Q: What is the target, and where is its binding site?

A: It is the beta subunit of bacterial 3-phenylpropionate/cinnamic acid dioxygenase. The site combines a helix near the N-terminus with neighbouring strands and turns. Every structure and outcome here is computed, and none comes from a binding measurement.

Q: The target sequence is: MKELIVNQEKRVSPELHYEISQFLYYEIALLDEWRFRDWLELLSEDLSYTMRTIVNAQTRDRRKSIQPPTTWLFNDNKFQLERRIARLETGMAWAEEPPSRTRHLLTNLVITETDLPDQFHVQSNYLLYRSQKERDEVFYVGKRLDCVRRNPKTDSWLICKREITLDQAVLTFHNLSVLF

The starting binder, a nanobody numbered sequentially along its chain, is: EVQLVESGGGLVQPGGSLRLSCAASGFTFSLYNLSWVRQAPGKGLEWIGRIYSDGNTDYNPSLKSLVTISRDNSKNTLYLQMNSLRAEDTATYYCARKGPGVIDRRPSDIDGLGYWGQGTTVTVSS

Structure prediction before any mutation:
């Protein structure tokens, strides 16, 4: 029995829901436009950015659950994300090829209050289309659990936590060249 | 409904002081930055300053020595203290908040202000 989205009594007001949604839509537009340095400015200095796969493993012993071998596709702070972007920018310049074309679709936003008056939780579903060269297309689908905080230095928000779940089974992953 | 209502304007002599108030309703006041803007007769809008949700401020450099912006989140009220007033400070004074969904990148950018009060008039005259 899953109860993740039933805590609707702590939902934010419709205006605040719109505000945070528009911020998140602006944020993913930056990624689709390859404005990675602008995107970094939306991240808090204490950011935690994590992504695990749902392991689709066959159980050889049905009396036992599989121990949790967790594969981290991301386990980054803001500095580590900046280093990933630096590598992307270097590869773009040296190879003279554009980065992957992406389209982030974000939907089913549930925005709720936290114990802190300036922080909010955002649960969402994503579908991420990625295309590189004419025949290298992939879709990623899953959910995000975000924490957003009012940015005291601007008229906007900061992302302080992003937990990404990929609904697709991924048995091996070497490089994830897109951001969620 | 977002509402901003300015008060405290009136006639004041040169060198005098005046404190304007802006009563806010219809939104979670403590989450939003608020701005003061003025318009002298026959002139365009002039940004005075912005106060952030945490109480920090940015001011128009040409007005910084003359004004102080403050807020009381428990009373949903924004204030503008003006000192050493001059005849050129005669204007209608407005409080304002950003419009819905606007990403405001600069404190002095008034194009993103979408909710305004009706204004209160200050006349500096002997």
């Amino acid at each position: 029995m899953k109860e993740l989205i039933v805590n609707q009594e702590k939902r934010v007001s419709p205006e605040l829901h719109y505000e945070i949604s528009q911020f998140l839509y602006y944020e993913i537009a930056l990624l689709d436009e390859w404005r990675f340095r602008d995107w970094l400015e939306l991240l808090s200095e204490d950011l935690s950015y994590t992504m695990r796969t749902i392991v689709n493993a066959q159980t050889r012993d049905r009396r036992k659950s599989i121990q949790p071998p967790t594969t981290w596709l991301f386990n980054d702070n803001k500095f580590q994300l900046e280093r990933r972007i630096a590598r992307l920018e270097t590869g773009m310049a040296w190879a003279e090829e554009p980065p992957s074309r992406t389209r982030h679709l974000l939907t089913n936003l549930v925005i709720t209050e936290t114990d802190l008056p300036d922080q909010f939780h955002v649960q969402s579903n994503y579908l991420l289309y990625r295309s590189q060269k004419e025949r290298d297309e992939v879709f990623y689908v899953g959910k995000r659990l975000d924490c957003v905080r009012r940015n005291p230095k601007t008229d906007s928000w900061l992302i302080c936590k992003r937990e990404i779940t990929l609904d697709q089974a991924v048995l091996t992953f070497h490089n994830l060249s897109v951001l969620f | 409904e977002v509402q901003l209502v300015e008060s405290g304007g009136g006639l004041v002599q040169p060198g005098g002081s005046l404190r304007l108030s802006c009563a806010a309703s219809g939104f979670t006041f403590s989450l939003y930055n608020l701005s003061w803007v003025r318009q002298a007769p026959g002139k365009g809008l002039e940004w005075i300053g912005r106060i952030y949700s945490d109480g920090n401020t940015d001011y128009n450099p040409s007005l910084k020595s003359l004004v102080t912006i403050s807020r009381d989140n428990s009373k949903n009220t924004l204030y503008l203290q003006m000192n050493s007033l001059r005849a050129e400070d005669t204007a209608t004074y407005y409080c304002a908040r950003k419009g819905p969904g606007v990403i405001d990148r600069r404190p002095s950018d008034i194009d993103g202000l979408g909710y305004w009060g009706q204004g209160t008039t200050v006349t500096v005259s002997s």

How do they meet?

A: The binder's CDR1 lies against target Leu16, Glu19, Phe120, Arg150 and Asp155. CDR2 reaches target Lys153 and Asp155, while CDR3 follows the target helix from Glu15 to Tyr26.

Q: Relative to the start, is the N33G variant predicted to be a tighter or a looser binder?

A: Tighter, so it becomes the running best. In CDR1, Asn33 rests on target Asp155 and hydrogen bonds to it and to the target's Thr154 backbone. Glycine instead bonds to Asp155 through its own backbone. Binder Tyr32 also gains contact with target Arg150, and binder Tyr115 bonds to target Glu15, suggesting that the interface settles differently without the side chain.

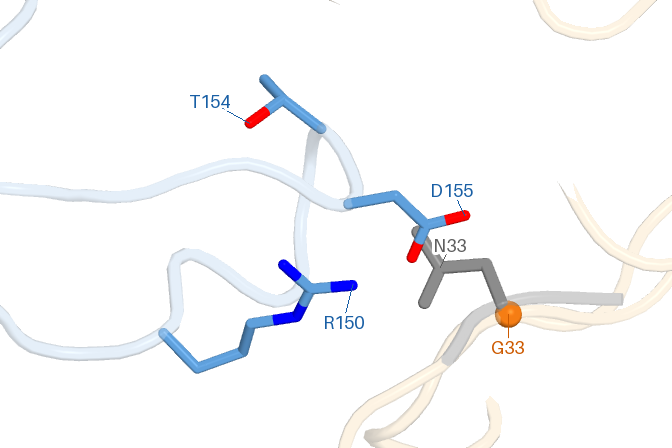
N33G beside target Arg150, Thr154 and Asp155, with the old residue gray, the new one orange and the target blue. In every panel, a dashed line is a polar contact in that particular model; the discussion ignores those that don't recur across predictions.

Q: Is Y32F+K98H predicted to strengthen or weaken binding?

A: To strengthen it, and both replacements carry forward. Phe32 loses tyrosine's hydrogen bond to target Glu19 but keeps a ring against Glu19 and Arg150. In CDR3, His98 gives up lysine's salt bridge to target Glu19 and only grazes the surface. Binder Arg97 and Gly101 now engage that glutamate, which may compensate, although the Tyr115 bond goes. Neither replacement can be credited alone.

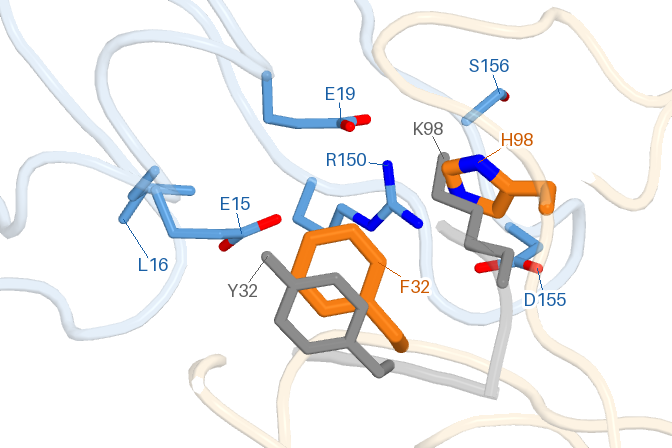
Y32F+K98H near target Glu15, Glu19, Arg150 and Asp155.

Q: If S30R+G33N+R105T were made, would binding suffer?

A: Yes, predicted binding suffers greatly. In the running best, binder Ser30 has no steady contact, Gly33 bonds to target Asp155, and Arg105 in CDR3 hydrogen bonds to target Tyr26. The variant cannot be placed reliably, so its contacts cannot show which replacement is responsible.

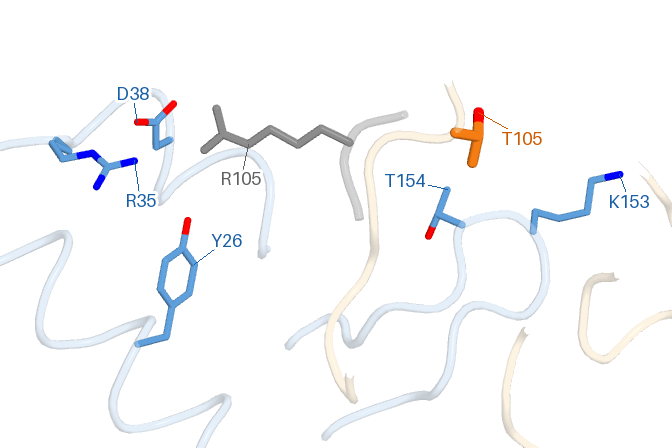
R105T laid onto the earlier pose, near target Tyr26, Arg35 and Asp38.

Q: Is F32Y+D54E+H98R modelled as tighter or looser than the running best?

A: Much looser. Binder Tyr32 hydrogen bonds to target Glu19 and Arg98 forms a salt bridge with it, while binder Arg97 and Gly101 lose their hold on it. Arg98 also sits near the positive charge of target Arg150. In CDR2, Glu54 touches target Pro152 just as aspartate does. The new partners for Glu19 may be displacing more useful ones.

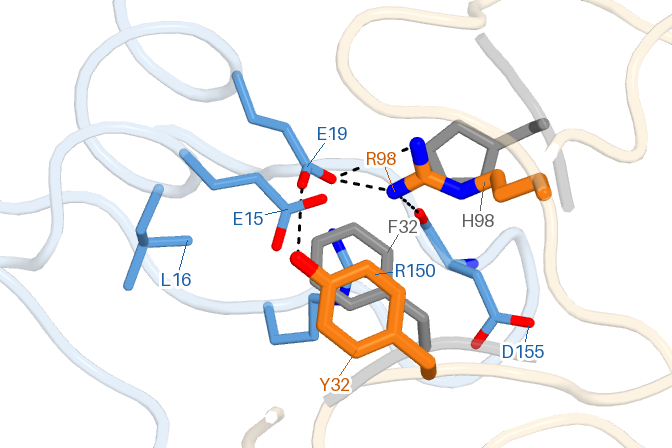
F32Y+H98R around target Glu19, Arg150 and Asp155.

Q: Is S30R+G33N+H98K expected to strengthen or weaken binding?

A: To strengthen it, making this the running best. Arg30 in CDR1 reaches the backbone of target Pro117 with a hydrogen bond that serine lacks. Asn33 keeps the backbone bond to target Asp155, packs against it and adds a bond to the target's Pro152 backbone. Lys98 regains the salt bridge to target Glu19 and a bond to the Asp155 backbone. Since S30R and G33N also appear in the variant with R105T, that loss probably involves Thr105 or their pairing with His98.

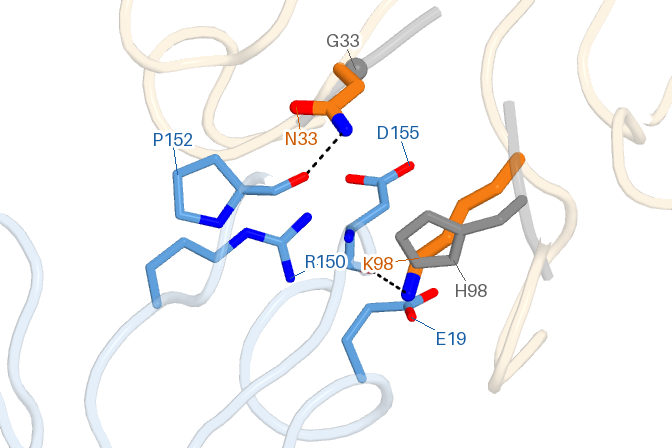
H98K+G33N with target Glu19, Arg150, Pro152 and Asp155.

Q: Would binding suffer with L31I+N33W+D54M?

A: Yes, severely in the prediction, which finds no dependable pose. Binder Leu31 normally nestles against target Leu16, Phe120 and Arg150, while Asn33 and Asp54 meet target Pro152. A bulky tryptophan may not fit where asparagine makes close hydrogen bonds, but its effect is not isolated.

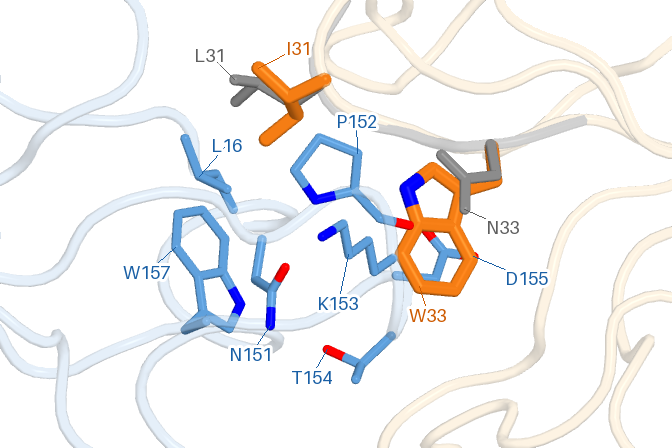
L31I+N33W laid onto the earlier pose, near target Leu16, Pro152, Asp155 and Trp157.

Q: Is D54E+P100Q a tighter or a looser binder in the prediction?

A: Far looser, with no trustworthy placement. Binder Asp54 rests on target Pro152, and Pro100 in CDR3 only brushes target Tyr18 and Glu19. Those modest contacts do not explain so large a loss, though proline's rigidity may help shape the loop.

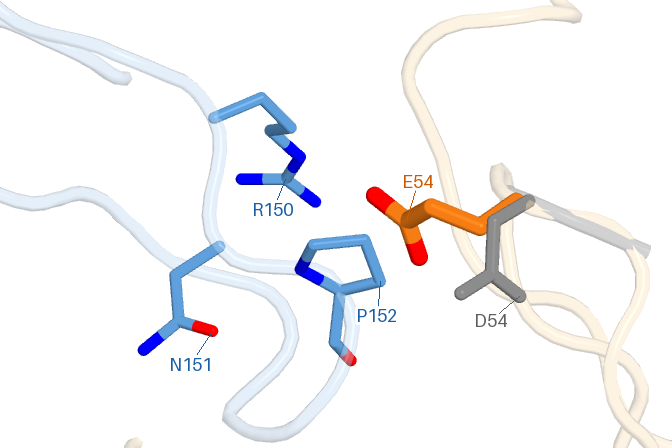
D54E laid onto the earlier pose, beside target Arg150, Asn151 and Pro152.

Q: Is R30S+K98R predicted to strengthen or weaken binding?

A: To weaken it. Binder Ser30 loses the bond to the backbone of target Pro117. Arg98 keeps lysine's contacts and adds a salt bridge to target Asp155, yet remains near the like charge of Arg150. Either the lost bond or the larger cation could be the cost, and an extra salt bridge does not guarantee a gain.

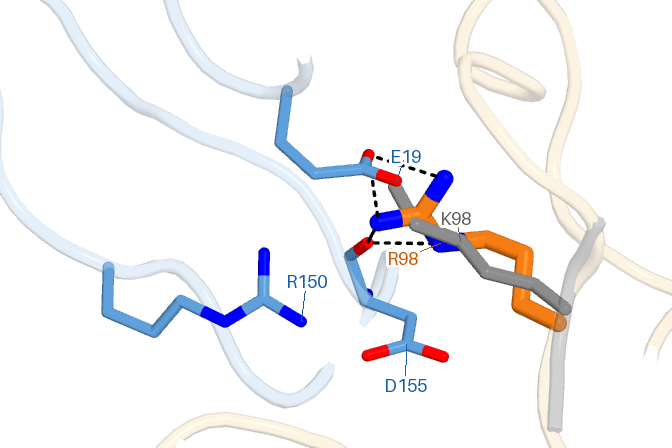
K98R among target Glu19, Arg150 and Asp155.

Q: If G26A+R97F+P100V were made, would binding suffer?

A: Yes, a large loss is predicted, and the pose becomes uncertain. Binder Gly26, in CDR1, and Pro100 hardly touch the target, but Arg97 forms salt bridges with target Glu15 and Glu19. Phenylalanine cannot pair with those acids, a plausible cause, although replacing glycine and proline could also reshape the loops.

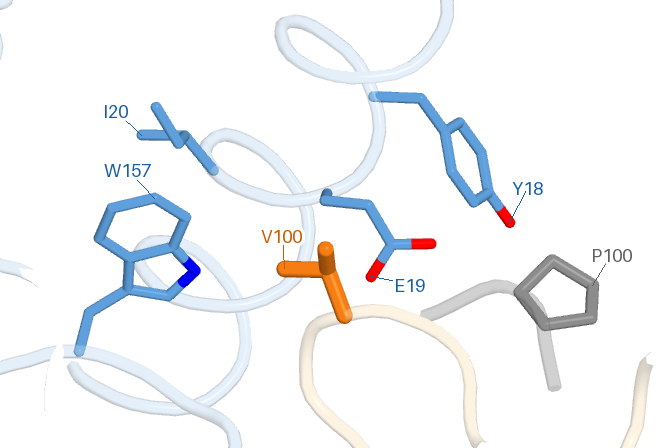
P100V laid onto the earlier pose, near target Tyr18, Glu19 and Trp157.

Q: Against the running best, is F32I+D54G+R105E expected to be tighter or looser?

A: Much looser, with no reliable complex to inspect. The binder loses the Phe32 ring that lies on target Glu19 and Arg150, and the Asp54 side chain that meets target Pro152. Binder Arg105 has no steady contact in the running best, so the effect of reversing its charge is unclear.

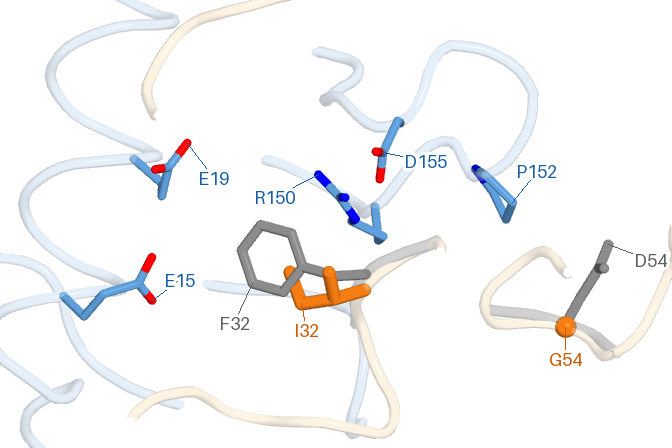
F32I+D54G laid onto the earlier pose, with target Glu19, Arg150 and Pro152.

Q: Does F32I+D54E+R97K strengthen or weaken predicted binding?

A: It weakens it sharply, leaving no convincing pose. The binder's Phe32 ring goes again, and its acid beside target Pro152 lengthens. Lys97 keeps the positive charge but may not span target Glu15 and Glu19 as arginine's broad tip does. Any of the three could contribute.

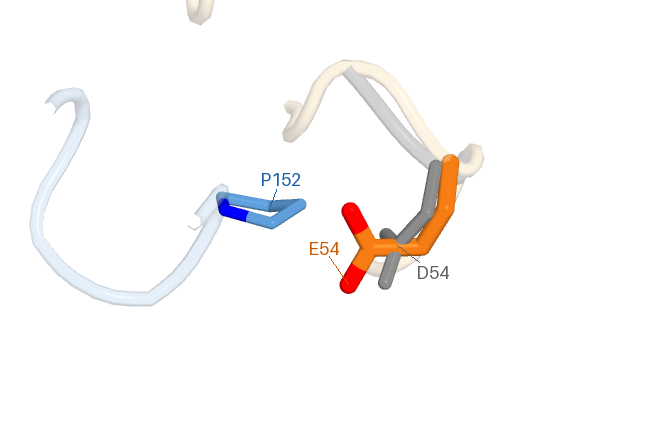
D54E laid onto the earlier pose, next to target Pro152.

Q: Would binding suffer with L31I alone?

A: Yes, predicted binding falls steeply. Binder Ile31 keeps contact with target Leu16 and the backbone bond to Arg150, but trades packing on target Phe120 and Arg150 for Trp157. Nearby, binder Asn33 rearranges its hydrogen bonds and Phe27 leaves target Glu15. Leucine and isoleucine are the same size, so branching nearer the backbone seems enough to disturb CDR1.

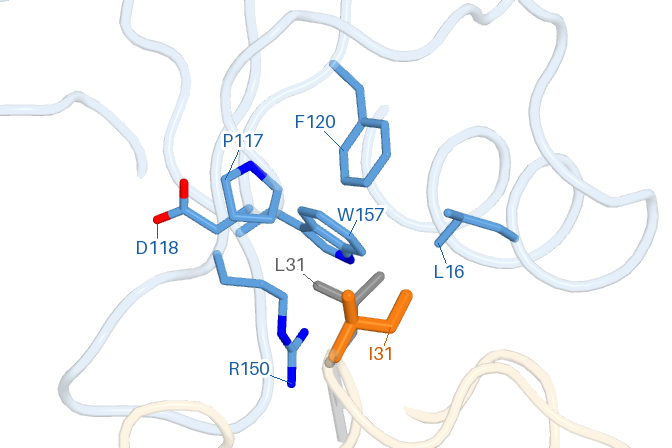
L31I among target Leu16, Phe120, Arg150 and Trp157.

Q: Is the L31N variant modelled as tighter or looser?

A: Far looser, and it cannot be positioned with confidence. Asparagine branches at the same point as leucine but is polar, so it probably suits target Leu16 and Phe120 poorly. Together with L31I, this suggests that both shape and hydrophobicity matter here.

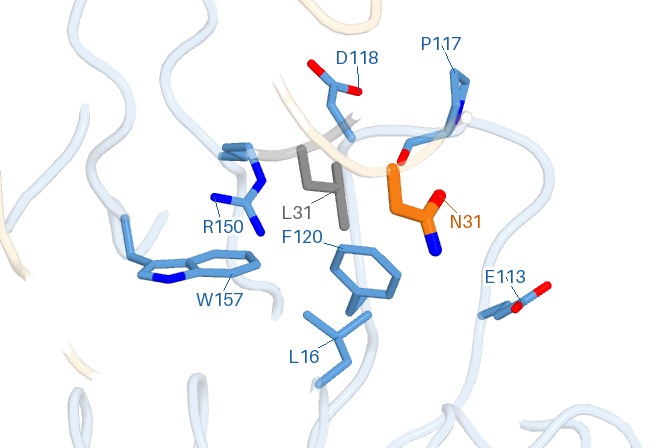
L31N near target Leu16, Phe120 and Arg150.

Q: Is F32P predicted to strengthen or weaken binding?

A: To weaken it greatly, with no clear pose. Proline removes the binder's ring from target Glu19 and Arg150, and constrains the backbone between two residues that hydrogen bond to the target. Lost packing and a distorted CDR1 are both plausible.

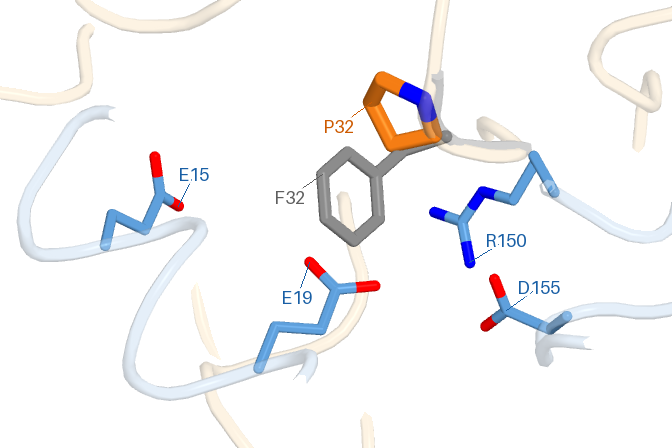
F32P beside target Glu15, Glu19, Arg150 and Asp155.

Q: If F27R were made, would binding suffer?

A: Yes, it is predicted to suffer. Phe27 in CDR1 lies against target Glu15, whereas arginine finds no steady partner despite its complementary charge. Binder Thr28 takes up Glu15, but Leu31 stops packing on target Arg150 and Lys98 loses its bond to the target's Asp155 backbone. The ring may help seat the whole loop.

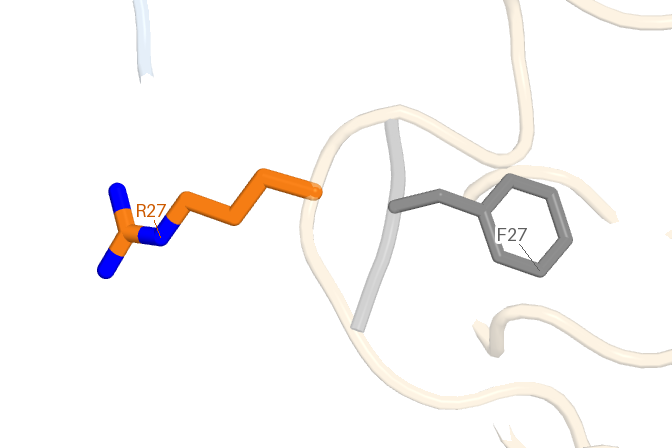
F27R, with the old binder laid onto the new pose.

Q: Which design is best overall?

A: The one reached through S30R+G33N+H98K: EVQLVESGGGLVQPGGSLRLSCAASGFTFRLFNLSWVRQAPGKGLEWIGRIYSDGNTDYNPSLKSLVTISRDNSKNTLYLQMNSLRAEDTATYYCARKGPGVIDRRPSDIDGLGYWGQGTTVTVSS

It is predicted to bind far better than the start, with a confidently modelled interface. Because Asn33 and Lys98 are restored, its net difference is just S30R+Y32F.

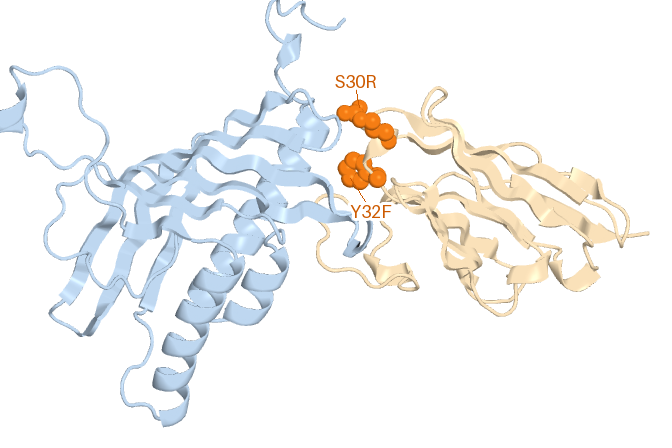
The final complex, with the target pale blue, the binder pale orange and the S30R+Y32F side chains as orange spheres.

Q: What does this target want from a binder?

A: The predictions favor a closely fitted CDR1: leucine at 31 against target Leu16, Phe120 and Arg150, with phenylalanines at 27 on target Glu15 and at 32 on target Glu19 and Arg150. Binder Arg30 and Asn33 add hydrogen bonds to the target backbone, although glycine at 33 is preferred in the starting context. In CDR3, they favor Arg97 facing both target glutamates and Lys98 between target Glu19 and Asp155. Binder Tyr52 and Asp54 cover target Pro152, and Ile103 meets target Phe23 and Tyr26.

They most directly disfavor isoleucine or asparagine at binder position 31, proline at 32 and arginine at 27. Replacing binder Asp54, Arg97, Pro100 or Arg105 also looks risky, though that evidence comes only from combined replacements.